# Refining a minibinder against a putative pterin-4-alpha-carbinolamine dehydratase

Target, a putative pterin-4-alpha-carbinolamine dehydratase: MSTLTVDELVRKKCSPCEGGIPPVPADEARALLTHIEGWKLADDGTRIKRSWTAKNFMAAIDFFNKVAELAEQDGHHPDLHLEGYRNVSIELWTHAIGGLSENDFILAAKINQLPIKIKK

Starting minibinder: GPSLEELERRLAERLMKIVIPLWKEYLRRRKSMSKEEQREFRREYSRAYRYYKKGEYDKFVEAARRMIYILFLQ

Here is the predicted structure of the unmutated complex.
Amino acid sequence: MSTLTVDELVRKKCSPCEGGIPPVPADEARALLTHIEGWKLADDGTRIKRSWTAKNFMAAIDFFNKVAELAEQDGHHPDLHLEGYRNVSIELWTHAIGGLSENDFILAAKINQLPIKIKK
Amino acid sequence: GPSLEELERRLAERLMKIVIPLWKEYLRRRKSMSKEEQREFRREYSRAYRYYKKGEYDKFVEAARRMIYILFLQ
């Protein structure tokens, strides 16, 4: 896991996590995130998050529908936040381990490839 | 008999099985820990993780022992 490129991440499929793996530590997560644009590590190292300002409400909903399709295909589901009708954020973590797994970085890289109409 | 290096490897493999519950225990305890203790625990966790992946088992074992100390004996 520790030197995966974006190209490698987007080719992987998420796998079930039943809590039998150690969470990705903060320093490893920061290294991965240098290559995954826009995602920030939480101060306690347990989550990653990216935010967008969508063009409008329907742009935000369209983006969420694409994220939802991706999440269903991979079997790993992010937290989706919509505030102020167009302020989008997505948070990734793995509940079974109380922290980050490879799945969170796989999905972050794939989400970055999805189209979203943003406010100019 | 097995070498010291082999004994350390065997110990590290057994300790890795308990590192996961230690992380969960840290999450339960962190509100009662000082910020410094929390940072120290996370630092040792990162060290244990890296040393295990590199096969530096003596260093892994020491980091894991410090994790236990921070949670239960400090």

All structures and outcomes below are computed predictions, plausible but not checked by measurement.

## Design 1

The binder receives K to R at position 24, Y to F at position 45 and Y to D at position 49. In the starting design, our first incumbent, K24 on helix 1 hydrogen bonds to the backbone of target A96. On helix 2, Y45 lies against target P23 and P25 and hydrogen bonds to the P23 backbone, while Y49 covers target P22 and P25.

The modelled interaction gets much weaker, and no reliable binding arrangement emerges. Losing the Y45 hydroxyl or the Y49 ring could be responsible, but the substitutions cannot be judged separately.

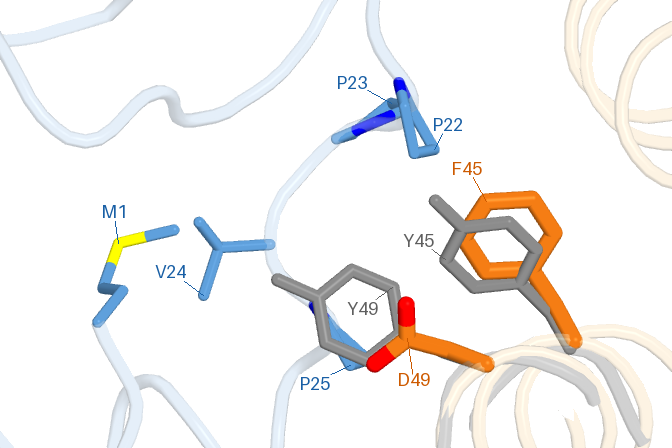
Y49D and Y45F overlaid on the incumbent's pose near target P22 to P25, with old side chains gray, new ones orange and target residues blue. Dashes in these pictures mark polar contacts in a single prediction; the text goes by what most predictions agree on, which may be fewer bonds.

## Design 2

The substitution is L to I at position 15, a helix 1 site with no lasting target contact.

Predicted affinity is essentially unchanged, and the incumbent stays. I15 also makes no steady contact, which probably explains why reshaping this side chain matters little.

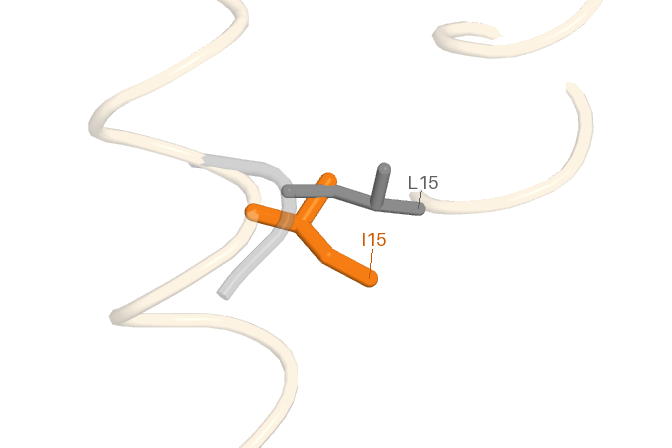
L15I, with no target residue near enough to draw.

## Design 3

This design combines I to V at position 20, Y to D at position 49 and K to R at position 53. Binder I20 rests against the target loop of G20, I21 and P22, Y49 covers the target prolines, and K53 forms a salt bridge with target E28.

The combination is expected to reduce affinity sharply, and the binder cannot be placed with confidence. Valine and arginine are conservative replacements, so suspicion falls on D49, shared with design 1, though it is not isolated.

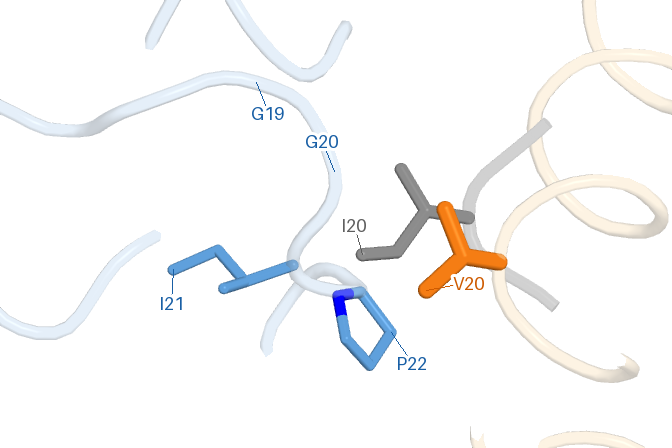
I20V beside target G19, G20, I21 and P22.

## Design 4

The only substitution is Y to L at position 49, replacing the ring that lies over target P22 and P25.

The modelled interaction weakens greatly, leaving no dependable pose. Hydrophobicity alone is evidently insufficient here. A flat aromatic face stacks well against proline rings, and branched leucine probably cannot reproduce that fit.

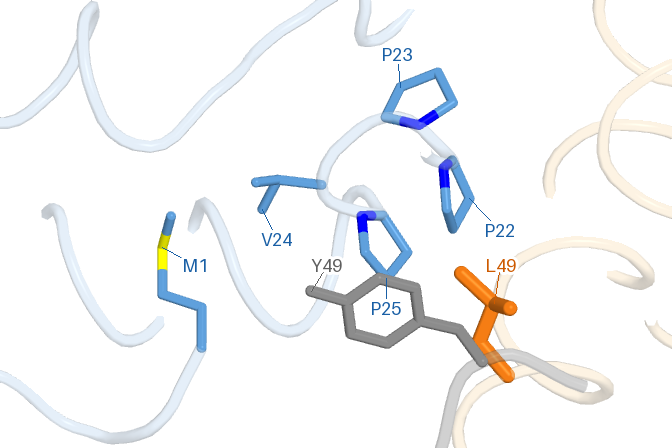
Y49L with target M1 and P22 to P25.

## Design 5

Here we make L to I at position 27, Y to K at position 45 and R to D at position 50. Binder L27 touches target G98, Y45 engages target P23 and P25, and R50 pairs with target D27.

A large loss of affinity is predicted, with no trustworthy pose. D50 would face a like charge, and K45 would offer the prolines no ring. Either might be costly, and a contribution from I27 cannot be excluded.

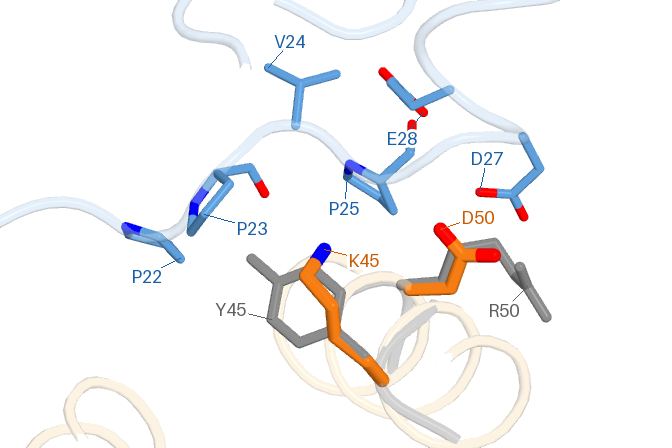
Y45K and R50D overlaid on the incumbent's pose, with target P22 to P25, D27 and E28.

## Design 6

The substitution is R to Q at position 42, on helix 2, where the arginine only grazes target D44.

The modelled interaction gets stronger, and this design becomes the incumbent. Q42 lies against target D44 and hydrogen bonds to the backbone of D43 and D44. Binder Y26 also gains a hydrogen bond to the D44 backbone, and K35 a salt bridge with target D43, although binder R30 now sits near the like-charged target R47. Arginine might seem the natural partner for an acidic loop, but the shorter amide appears better placed to engage its backbone.

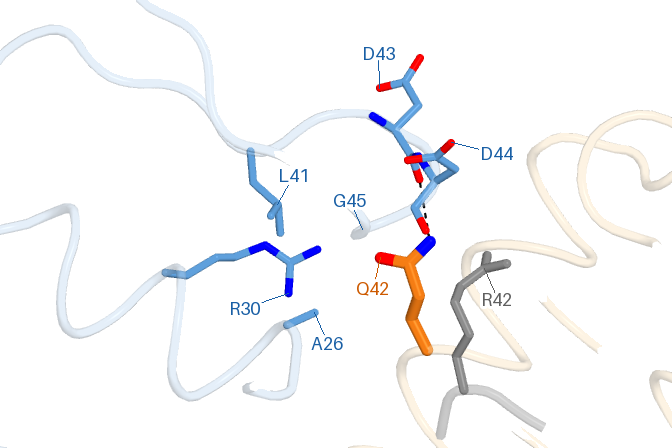
R42Q with target A26, R30, L41, D43, D44 and G45.

## Design 7

The substitutions are W to L at position 23, Q to K at position 38 and Q to K at position 42. Binder W23 contacts target P23 and hydrogen bonds to the G98 backbone. Both glutamines touch target D44, with Q42 also bonding to that loop's backbone.

Predicted affinity falls steeply, and no convincing pose remains. Leucine lacks the indole's breadth and its hydrogen bond donor, while K42 gives up the amide. Whatever each costs, added positive charge beside the acidic loop does not rescue the design.

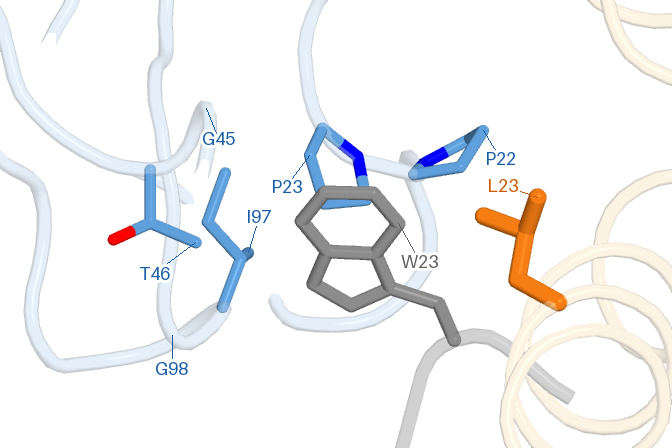
W23L among target P22, P23, G45, T46, I97 and G98.

## Design 8

Next comes Q to L at position 38, where the helix 2 glutamine leans on target D44.

This substitution is expected to enhance affinity and joins Q42 in the incumbent. L38 keeps the D44 contact, and Q42 now also touches target A26. Since Q38 showed no hydrogen bond to the target, a nonpolar side chain that favors helices may fill the space at little cost.

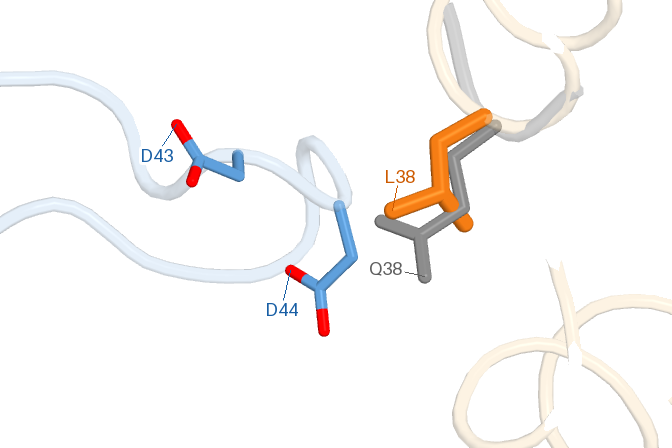
Q38L beside target D43 and D44.

## Design 9

Near the start of helix 1, we make L to P at position 4, E to A at position 5 and L to R at position 7. None of the original residues contacts the target steadily.

The modelled interaction holds about level, so the incumbent is retained. The replacements form no stable contacts either, suggesting that this end of the helix has little role in recognition.

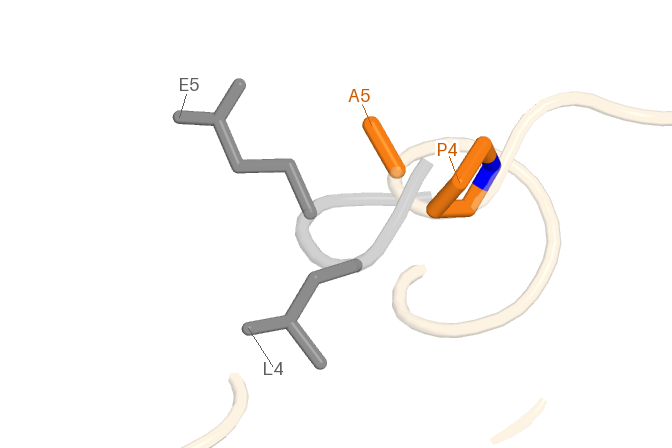
L4P and E5A, with no target residue within drawing range.

## Design 10

The substitution is Y to E at position 45. The tyrosine spans target P23 and P25 and hydrogen bonds to the P23 backbone.

The modelled interaction gets weaker, and the incumbent stands. E45 only brushes P23. Binder W23 trades its backbone hydrogen bond from target G98 to I97 and gains contact with T46. Binder S46 loses its hydrogen bond to target D27, and Y49 its contact with E28. A carboxylate can neither cover prolines well nor donate a hydrogen bond to a backbone carbonyl, which likely unsettles the surrounding fit.

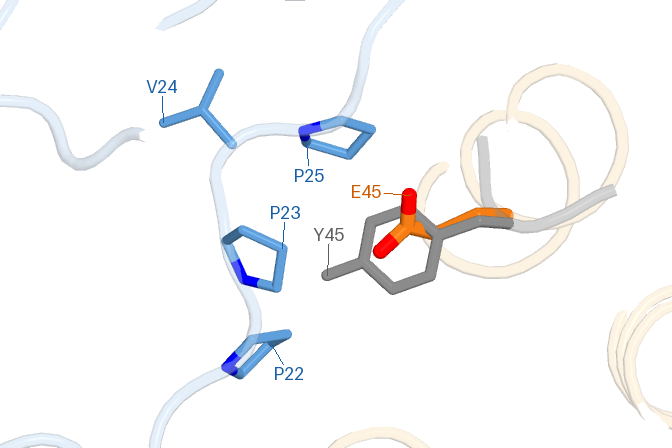
Y45E beside target P22 to P25.

## Design 11

This design carries P to A at position 21, E to A at position 40 and R to M at position 65, on helices 1, 2 and 3 respectively. None of these sites has a persistent target contact.

Predicted affinity rises, and all three substitutions enter the incumbent. The new residues make no steady contacts themselves, but binder M16 now meets target P22, while S46 loses a hydrogen bond to the target A26 backbone. Removing a proline may let helix 1 settle differently. The contacts do not establish a cause, however, and no single substitution can take the credit.

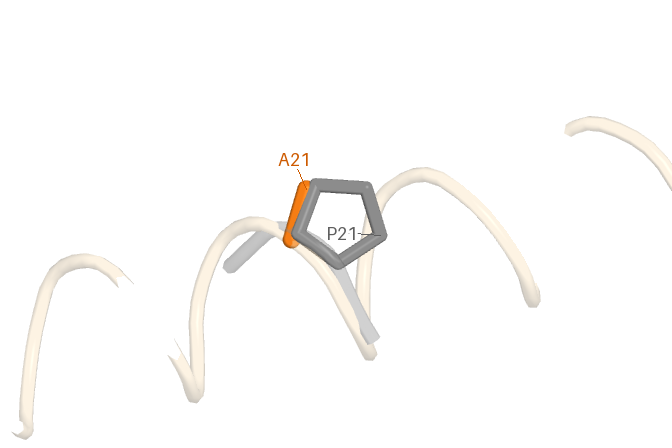
P21A, with no target residue close enough to show.

## Design 12

We make Y to K at position 26, R to K at position 30 and Q to M at position 42. All three original residues touch target D44. Y26 and Q42 also hydrogen bond to its backbone, R30 forms a salt bridge with it, and Q42 reaches target A26 and the D43 backbone.

The modelled interaction becomes far weaker. K26 keeps the hydrogen bond without the ring's packing, and K30 keeps the salt bridge. M42 touches D43 and D44 but has no amide to bond with their backbone. Binder I20 also slips off target G20 and I21. The lost ring and amide are plausible causes, though their effects are entangled.

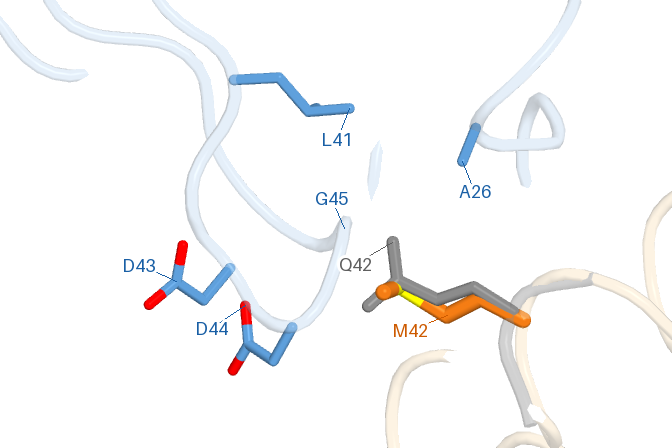
Q42M with target A26, L41, D43, D44 and G45.

## Design 13

The substitution L to P at position 4 now appears alone, at a site without steady target contact.

No appreciable change in affinity is expected, and the incumbent remains. P4 forms no lasting contact, although binder I20 stops touching target G20. Proline is probably tolerated because a helix's first turn does not need the backbone NH that it lacks.

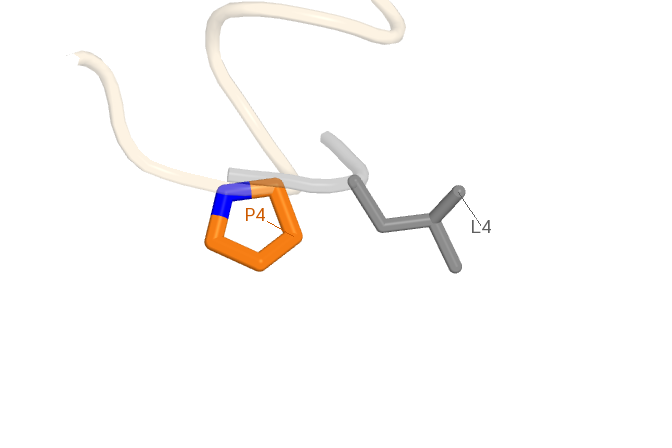
L4P, with no target residue in drawing distance.

## Design 14

The substitution is Y to W at position 26. This helix 1 tyrosine rests on target D44 and hydrogen bonds to its backbone.

Tryptophan is expected to reduce affinity and is not kept. W26 touches target D44 and T46 but makes no hydrogen bond to them. Binder L38, Q42 and S46 lose their packing against target D44, A26 and D27 respectively. The larger ring may crowd its neighbors while failing to replace the hydroxyl.

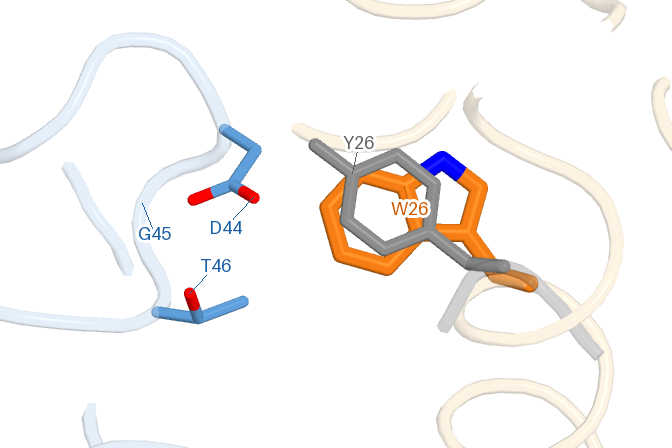
Y26W beside target D44, G45 and T46.

## Design 15

The binder receives Y to L at position 26, Y to W at position 45 and Y to G at position 49. Y26 engages target D44, while Y45 and Y49 together cover target P22, P23 and P25.

Much weaker binding is predicted, and no clear pose is found. Given design 4, removing the Y49 ring could suffice, but the hydroxyls at positions 26 and 45 are lost too.

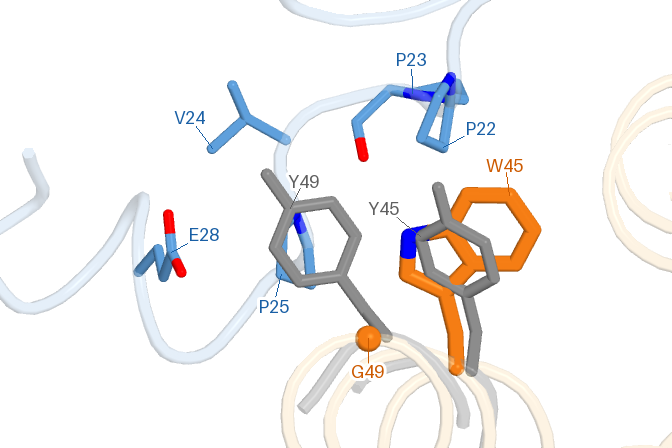
Y45W and Y49G overlaid on the incumbent's pose, with target P22 to P25 and E28.

## Design 16

Now we make Y to N at position 26, replacing the side chain that both touches target D44 and bonds to its backbone.

The modelled interaction gets much weaker. N26 has no stable target contact. Binder M16 leaves target P22, Q42 leaves A26, and the salt bridge from K35 to target D43 disappears. Asparagine can donate hydrogen bonds but is probably too short. Together with design 14, this suggests that the site needs tyrosine's particular reach and shape.

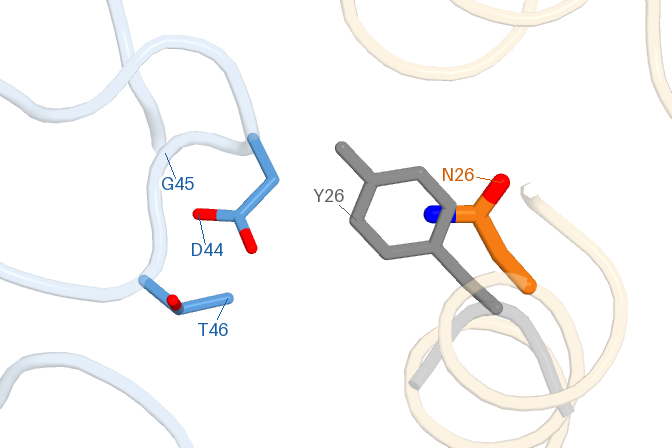
Y26N with target D44, G45 and T46.

## Design 17

The single substitution is L to R at position 7, a helix 1 residue without consistent target contact.

Predicted affinity stays about the same, as does the incumbent. R7 does not engage the target steadily either, so its charge presumably has little influence on the interface.

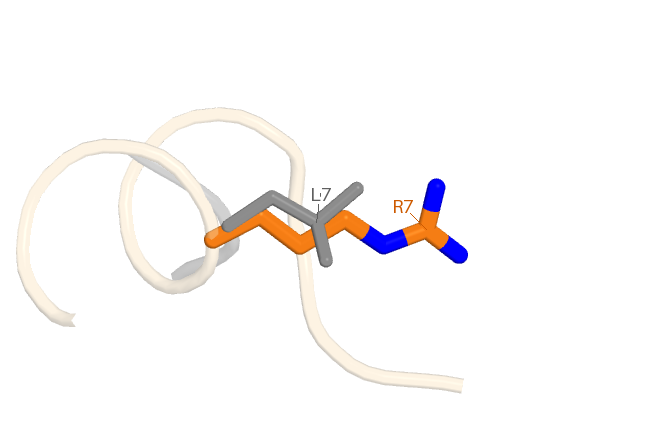
L7R, with no target residue near enough to appear.

## Design 18

This design combines I to L at position 20, Y to G at position 26 and Y to M at position 49. Binder I20 lies along target G20 to P22, Y26 holds target D44, and Y49 covers target P22 and P25.

These substitutions are expected to reduce affinity greatly, and the binder finds no well-defined placement. Both tyrosines have proved sensitive to single substitutions, so their joint loss is a likely explanation. The effect of L20 remains unknown.

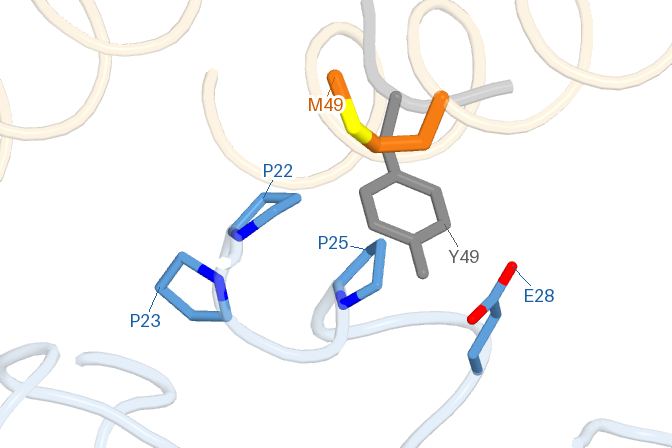
Y49M beside target P22, P23, P25 and E28.

## What the target wants from a binder

Design 11 is the best overall, with a confidently modelled interface and much stronger predicted binding than the start. It carries binder A21, L38, A40, Q42 and M65.

Final sequence: GPSLEELERRLAERLMKIVIALWKEYLRRRKSMSKEELRAFQREYSRAYRYYKKGEYDKFVEAAMRMIYILFLQ

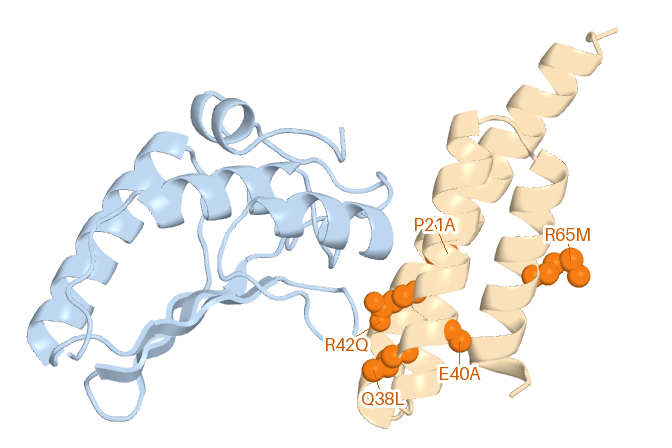
The final complex, with the target pale blue, the binder pale orange and side chains that differ from the start as orange spheres.

The predictions favor aromatic side chains over the target's P22, P23 and P25. Binder Y49 supplies a ring that leucine cannot replace, and Y45 adds both a ring and a backbone hydrogen bond. Nonpolar M16 and I20 extend this surface, while W23 and L27 reach target G98, although none of these four is tested alone.

At the target's D43 and D44 loop, the predictions favor shape and backbone hydrogen bonding: tyrosine at binder position 26, glutamine at 42 and leucine at 38. Around these, binder R30, K35 and R50 pair with target D44, D43 and D27 respectively, and S46 hydrogen bonds to D27. Their individual contributions are unresolved.

The models argue against removing the Y49 ring, placing an acid at position 45, swapping Y26 for a bulkier or shorter residue, or assuming that a positive charge best suits every site near an aspartate. Binder positions 4, 5, 7 and 15 tolerate the substitutions tried, but design 11 suggests that residues without direct contacts can still shape the fit.